# Editing a minibinder against a HIT domain protein

The starting design is an 87-residue minibinder that lays its third strand along a HIT domain-containing protein from the Microgenomates group. All structures and effects described here are computed and scored predictions, not measurements.

Target sequence: MESCVFCKIAAGSLPAEKVYEDDEMIVIPDKNPAAAIHLLFISKSHGEEFHSVDPGKLARMLGKVREKIAELKMAYRVAMNGMGATLVSNHLHIHLLEKVSADRPV

Starting design: MRDIEEYDDYIELEVDDEEYPNGRSVEEEVRLLKRELEEDEDFKDAELLVLGYDGGYYIAILSDKYSPEELKEKLERFLERFIKKHR

Folding the sequences together gives this model.
Amino acid sequence: MESCVFCKIAAGSLPAEKVYEDDEMIVIPDKNPAAAIHLLFISKSHGEEFHSVDPGKLARMLGKVREKIAELKMAYRVAMNGMGATLVSNHLHIHLLEKVSADRPV
Amino acid sequence: MRDIEEYDDYIELEVDDEEYPNGRSVEEEVRLLKRELEEDEDFKDAELLVLGYDGGYYIAILSDKYSPEELKEKLERFLERFIKKHR
């Protein structure tokens, strides 16, 4: 979609630092204040939700999340915001947050 | 340079890789902008994404409260206040 920010990033029309890319996903950092590491694992396809995406694709995306967690060995949170919980409608993305604490709400 | 680009669902605030007032780096400027946007009455409920690239940063700003045109006008006023405050 021409108006979707993640579509623009996936198509290359909005530049972003890509720390990983394959045929199905891109991984970019969300550059937050220095106290937290925040990676976005973004599907290259618009129109997918957690419950509707091909299960094999979802497993491969989560596999990349697992790899990054194993590399960093830090406190982490994995979160996924579906329709209504994010303004980026209908575009599957997974958050990996690092340097988090147990008292942080989801 | 801080430039605003309007799209159907969101606006972009471009922050070029330059030296900012008081010797702030582009990274420091972006962190300050993000923090003050999160505290601002017009933007505290917005969703913000901070995207880095070799020429600087973008802050993508999404809102369900305001049209893109309204959001752009509010961001322009926010930037005027921000620049004055941090000069």

In that strand, binder V50 and G52 form backbone hydrogen bonds with target K31 and E17, while binder L49 and L51 cover a hydrophobic patch of target F6, I9 and L14. The binder's loop at positions 7–10 meets the target's N-terminal region, and its first helix reaches target N32 and P33. Binder E47, L62 and D64 gather around the target loop carrying T86 and L87.

Each variant is made from, and compared with, the working design, meaning the best so far. Edits always refer to the binder.

## D8N, K34E and L51F

Binder D8 grazes target S3, K34 rests against target N32, and L51 contacts target I9 and L14. Changing all three gives a poorer predicted binder, so the starting design stays. The variant cannot be placed reliably on the target. Phenylalanine may crowd the strand, but the two charge changes could also be responsible.

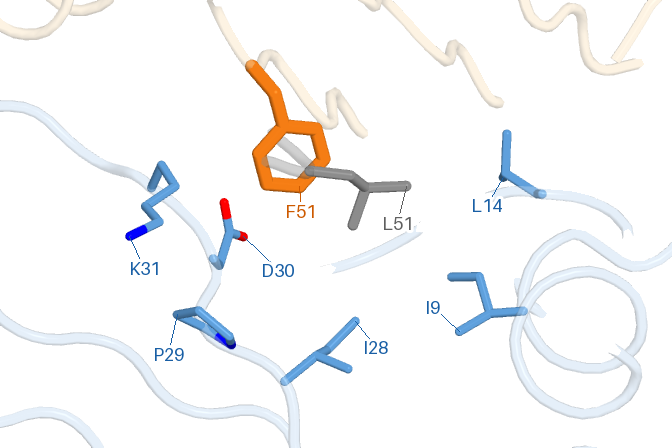
L51F, with the variant laid onto the earlier design's pose, shows the old side chain in gray, the new one in orange and target residues including I9, L14 and I28 in blue. Here and below, any dashes link polar atoms that lie close in one sampled model; the description keeps to bonds found in a majority of the models.

## L51V

Here the leucine against target I9 and L14 is shortened to valine, with no other edit. Predicted affinity rises, and this becomes the working design. V51 contacts target A16, as binder Y53 now does, and binder Y58 gains a hydrogen bond to the backbone of target P15. A smaller, strand-favoring side chain probably lets this part of the sheet settle closer.

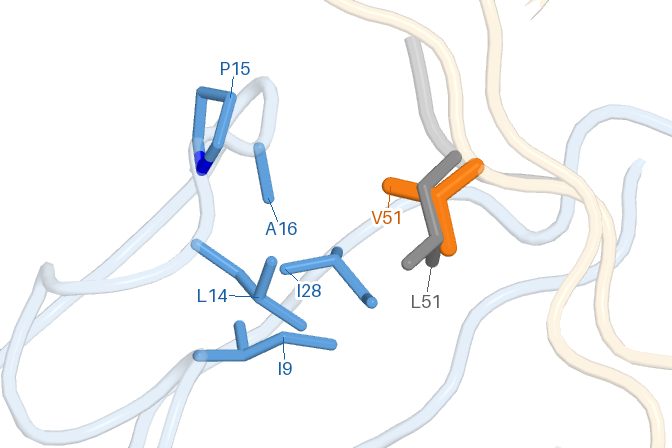
L51V is shown with target I9, L14, P15 and A16.

## Y7Q and K34Y

Binder Y7 now only brushes target K8 and L14, while K34 lies against target N32. The pair of edits is predicted to be advantageous, and both are carried forward. Q7 hydrogen-bonds to target K8. Y34 hydrogen-bonds to target N32 and spreads over N32, P33 and A34, and binder V50 also reaches that asparagine. A ring plausibly covers this loop better than a flexible lysine, though either edit could supply the gain.

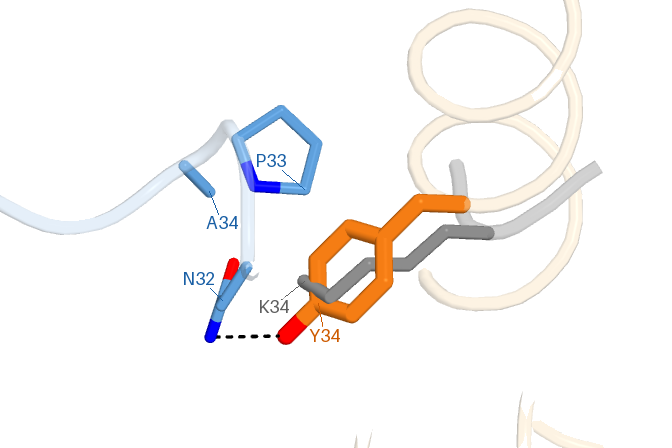
K34Y is shown beside target N32, P33 and A34.

## V51R

The valine against target A16 becomes arginine. The result is a far poorer predicted binder, and valine stays. No dependable binding arrangement emerges. Given that valine also outperforms leucine, the likely problem is a long, charged side chain in a tight, largely nonpolar space.

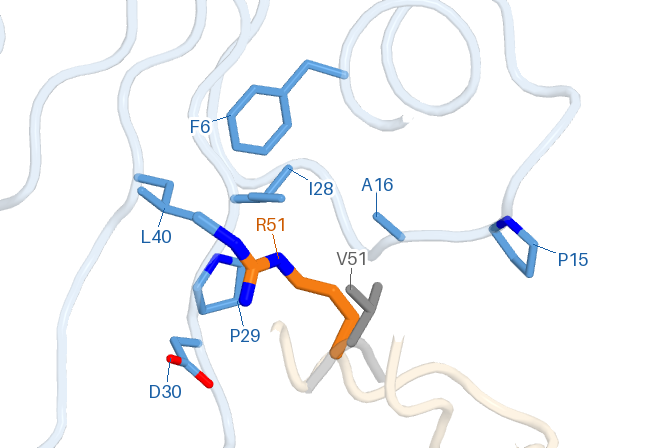
V51R is shown among target F6, P15, A16, I28 and D30.

## E38S

Binder E38, in the first helix, makes only glancing contact with target A34. With serine there, predicted affinity is essentially unchanged, and the working design keeps glutamate. S38 has no persistent partner on the target, suggesting that this position lies beyond the useful interface.

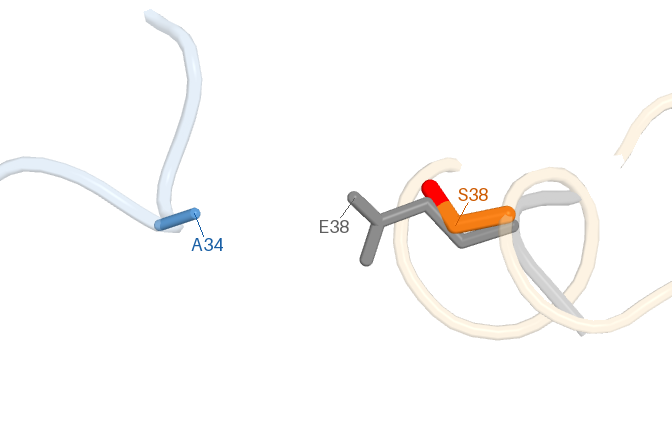
E38S is shown near target A34.

## R31K

Binder R31 leans on target P33 from the same helix. Lysine is predicted to be tolerated, but brings no clear gain and is not adopted. It keeps the proline contact, which probably depends on the aliphatic stem common to both residues.

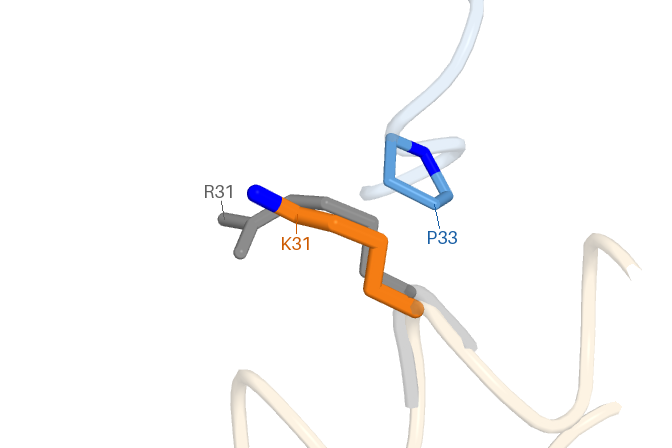
R31K is shown against target P33.

## L49A

The binder's L49 sits against target F6 and D30. Trimming it to alanine makes predicted affinity fall sharply, so leucine remains. The model no longer settles on a trustworthy complex. Leucine seems to be a hydrophobic anchor, filling space that a methyl group cannot.

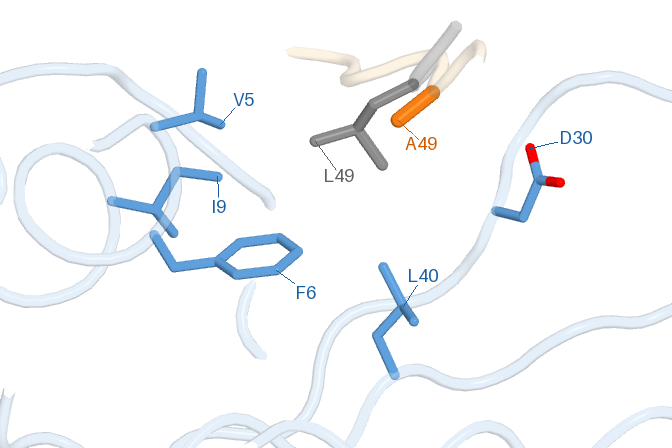
L49A is shown with target V5, F6, I9, D30 and L40.

## Y10F

Binder Y10 covers target V5, K8 and L14, and this edit removes only its hydroxyl. The variant is superior by the score and becomes the working design. F10 keeps all three contacts, while binder L49 picks up target V5. Two aliphatic side chains and a lysine stem presumably suit a wholly nonpolar ring.

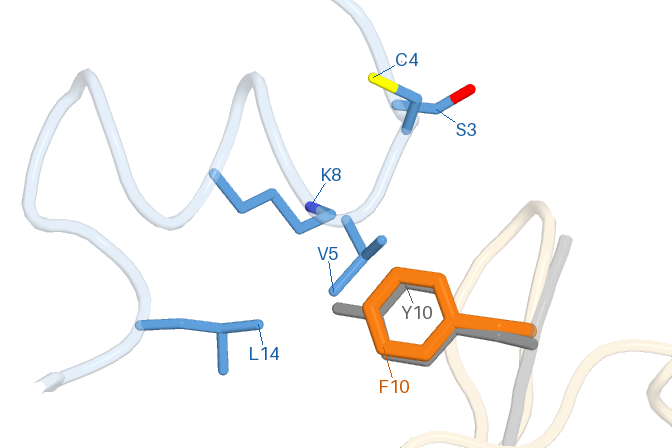
Y10F is shown with target V5, K8 and L14.

## L48P

Binder L48, in the third strand, just reaches target D30. Proline here is predicted to be damaging and is dropped. P48 makes no lasting target contact. Binder L62 gains target V88, but the hydrogen bond from the binder's V50 backbone to target D30 disappears. Proline lacks an amide hydrogen and restricts the backbone, so it may distort the binding strand.

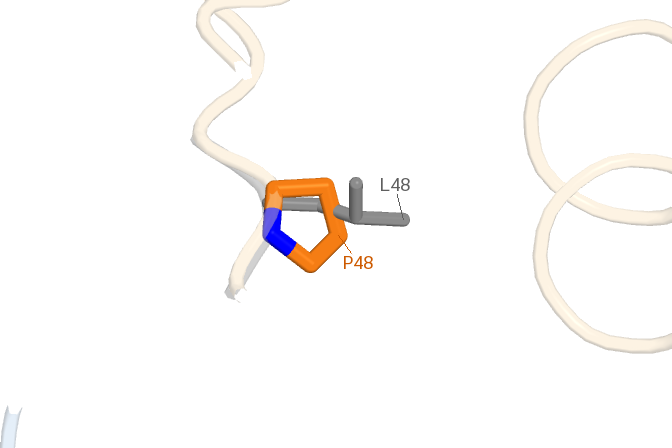
L48P is shown with no target residue close enough to be drawn.

## E12T and V50L

Binder E12 skims target L14. V50 contacts target K31 and N32, and its backbone hydrogen-bonds to target D30 and K31. Together the edits make a better predicted binder, and both are kept. T12 has no stable target contact, and L50 retains everything but the D30 bond. Binder R31 gains a hydrogen bond to the target K31 backbone, while binder E47 and L49 lose their packing against target L87 and V5, respectively. These mixed changes do not explain the gain.

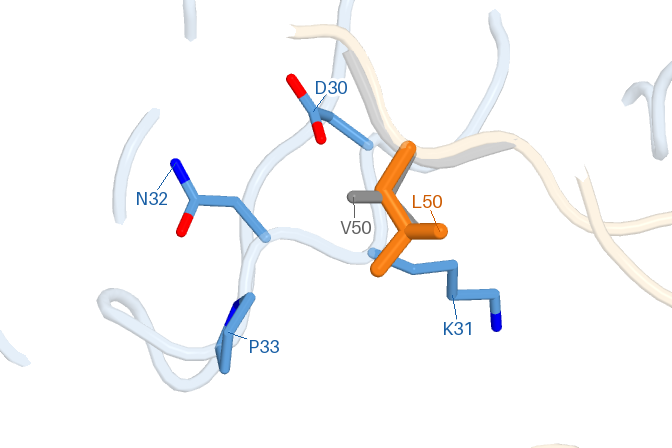
V50L is shown with target D30, K31, N32 and P33.

## M1G, Q7Y and L50V

Binder M1 has no regular target partner, Q7 now lightly touches target K8 and L14, and L50 lies along target K31 and N32. With glycine first in the chain and the original residues back at 7 and 50, predicted affinity rises. All three edits are carried forward.

G1 also stays clear of the target, Y7 rests on target K8, and V50 recovers the bond to target D30. Binder R31 loses its new hydrogen bond, and binder D8 leaves target S3. No edit can be credited alone, but the reversions suggest that Q7 and L50 are dispensable.

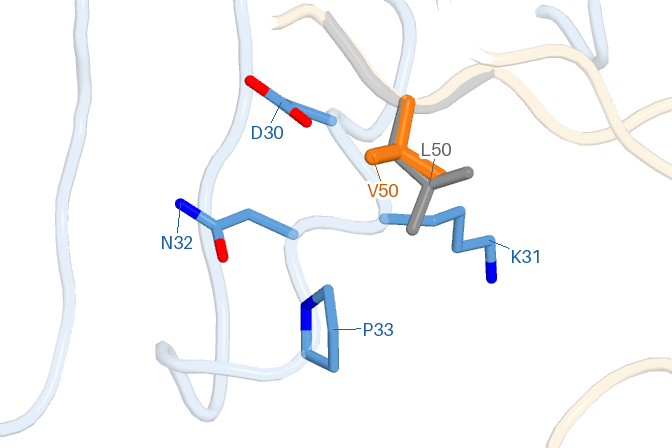
L50V is shown with target D30, K31, N32 and P33.

## L49M, V50W and Y58V

Binder L49 contacts target F6 and D30, and V50 holds the backbone bonds to target D30 and K31. Y58 covers target L14 and P15, hydrogen-bonding to the proline's backbone. This variant is far inferior by the score and is set aside.

M49 contacts target V5 and F6. W50 stretches across target K31, N32 and P33 but loses both backbone bonds, and V58 only grazes target L14. The lost hydrogen bonds probably outweigh the added hydrophobic contact, though the edits cannot be separated.

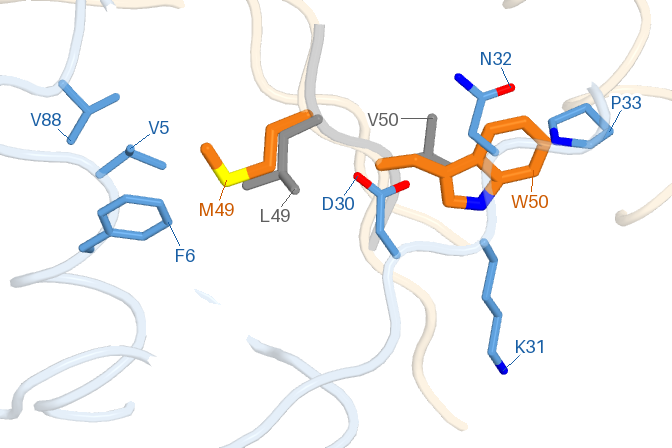
V50W and L49M are shown with target V5, F6, D30, K31, N32 and P33.

## F10Y

This edit restores the hydroxyl to the ring that covers target V5, K8 and L14. Predicted affinity falls, and F10 stays. Y10 now hydrogen-bonds to the backbone of target S3 and contacts C4 and V5, giving up K8 and L14. The new bond apparently does not repay the lost packing. In both backgrounds tested, the predictions prefer phenylalanine.

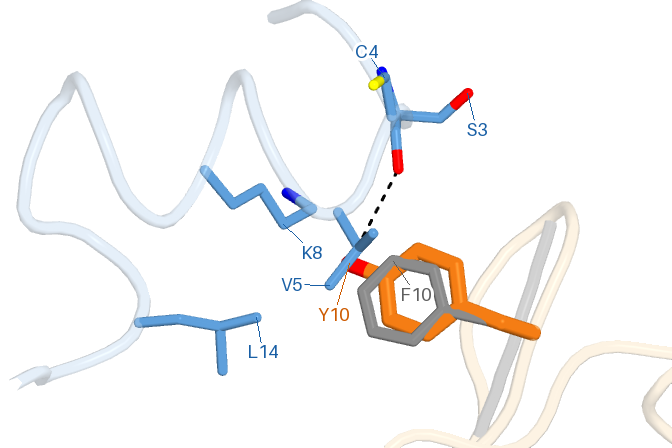
F10Y is shown with target S3, C4, V5, K8 and L14.

## F10L

The same phenylalanine, against target V5, K8 and L14, becomes leucine. This is a poorer predicted binder and is not kept. L10 contacts target S3, V5 and K8 but misses L14. Binder D8 gains a salt bridge with target K8, while binder D9 loses its hydrogen bond to target S3. Hydrophobicity alone seems insufficient, and the ring's reach probably matters.

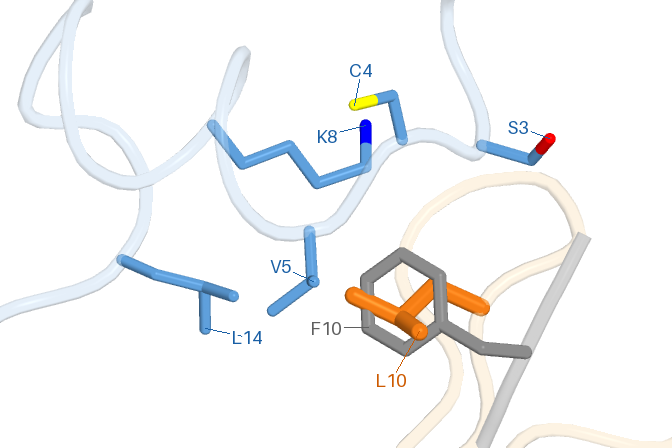
F10L is shown with target S3, V5, K8 and L14.

## G1M, F10H and L49V

Binder G1 is free of the target, F10 spans target V5, K8 and L14, and L49 meets target F6 and D30. Predicted affinity falls steeply with the three edits, leaving the working design as it is. M1 finds no consistent partner, H10 loses target L14, and V49 only skirts target F6, D30 and L40. The binder D9 bond to target S3 also goes. Two hydrophobic contacts are probably weakened at once, in unknown proportion.

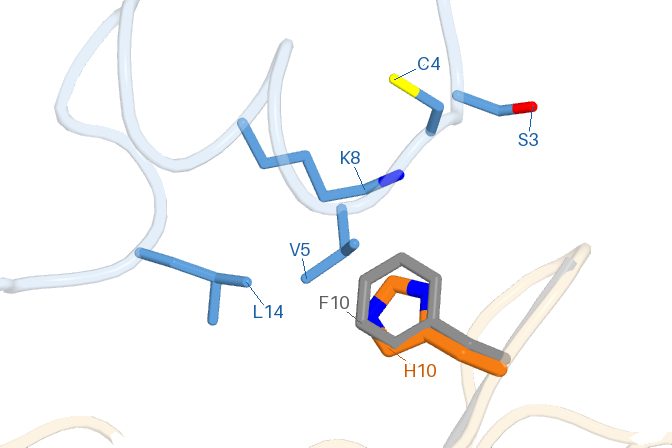
F10H is shown with target V5, K8 and L14.

## E47K and L49Q

Binder E47 hydrogen-bonds to target T86 and the backbone of target L87, while L49 lies against target F6 and D30. The combination is predicted to be damaging and is discarded. K47 touches target L87 but makes neither hydrogen bond. Q49 keeps target F6 and hydrogen-bonds to target D30, whose bond to the binder's V50 backbone is lost. Removing the carboxylate, making the anchor polar, or both could account for the decline.

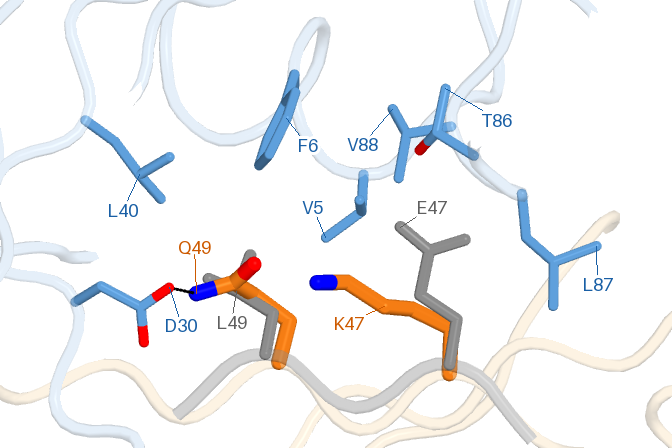
L49Q and E47K are shown with target F6, D30, T86 and L87.

## F10G, E47D and Y58N

These edits shorten three binder residues: F10 on target V5, K8 and L14, E47 on target T86 and L87, and Y58 on target L14 and P15. The variant is much inferior by the score, and none is retained. G10 has no sustained contact. D47 keeps the bond to the target L87 backbone but loses T86, and N58 contacts only target L14. Binder L49 also leaves target F6. Removing two rings probably strips much of the cover from the hydrophobic patch.

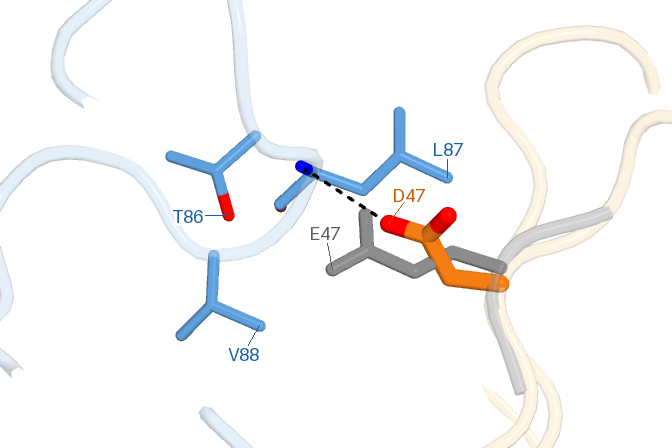
E47D is shown with target T86, L87 and V88.

## Y7K

Binder Y7 lies against target K8. Lysine in its place lowers predicted affinity, so tyrosine stays. K7 makes only marginal contact with target K8 and L14, although binder D8 and D9 gain packing against target S3. Like charges may repel here, whereas neutral tyrosine and glutamine can each engage the target lysine.

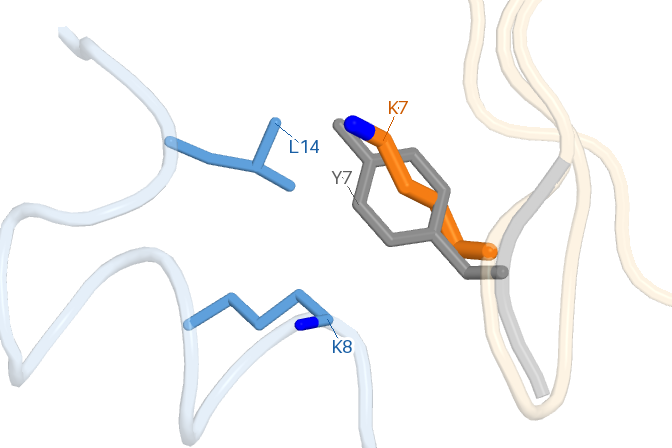
Y7K is shown near target K8 and L14.

## E47L and Y53V

Binder E47 bonds to target T86 and L87, and Y53 covers target P15 and A16. Making both aliphatic is predicted to be severely damaging, and the working design stands. L47 contacts target L87 but has no side-chain group for hydrogen bonding. V53 keeps only target P15, and binder L49 loses target F6. Either edit could be responsible.

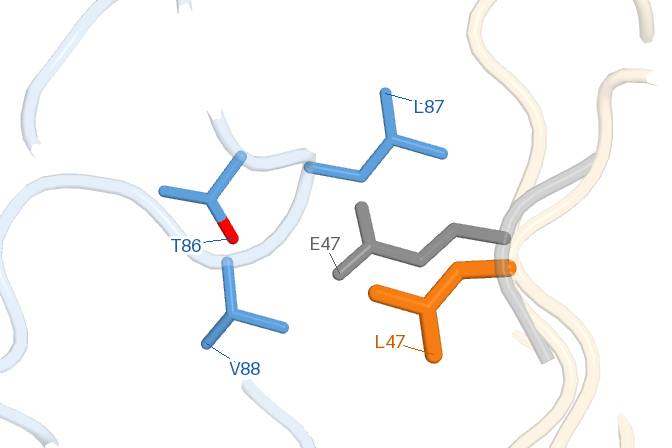
E47L is shown with target T86, L87 and V88.

## The final design

The best design overall is the one reached with M1G, Q7Y and L50V. It differs from the start by M1G, Y10F, E12T, K34Y and L51V, and is a far better predicted binder, with a confidently modelled interface.

Final design: GRDIEEYDDFITLEVDDEEYPNGRSVEEEVRLLYRELEEDEDFKDAELLVVGYDGGYYIAILSDKYSPEELKEKLERFLERFIKKHR

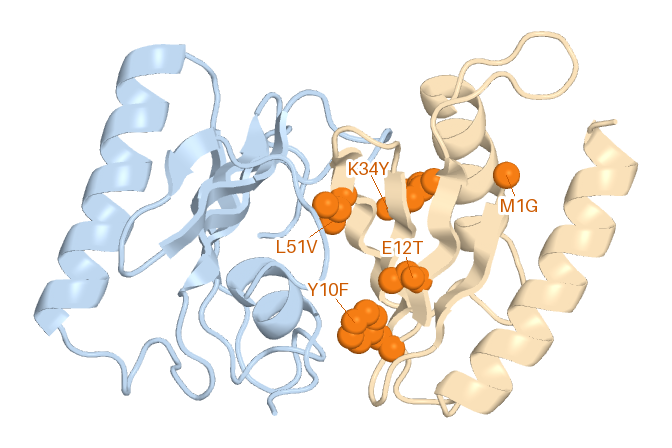
The whole final complex is shown with the target in pale blue, the binder in pale orange and the side chains that differ from the start as orange spheres.

## What this target wants

The predictions favor an undistorted binder strand whose backbone bonds to target D30, K31 and E17. Along it, they favor leucine at 49 against target F6, valine or leucine at 50, and a compact valine at 51 beside target A16. At binder position 10, phenylalanine is the best residue tried for spanning target V5, K8 and L14.

The supporting contacts rest on combined edits and are less certain. They are binder Y34 over target N32 and P33, binder Y53 and Y58 around target P15, and binder E47 hydrogen-bonding to the target's T86–L87 loop. Binder position 31 accepts arginine or lysine, and 38 accepts glutamate or serine.

The predictions argue against lysine at binder position 7, proline at 48, a truncated side chain at 49 and arginine at 51. More tentatively, they also disfavor tryptophan at 50 and replacing the glutamate at 47.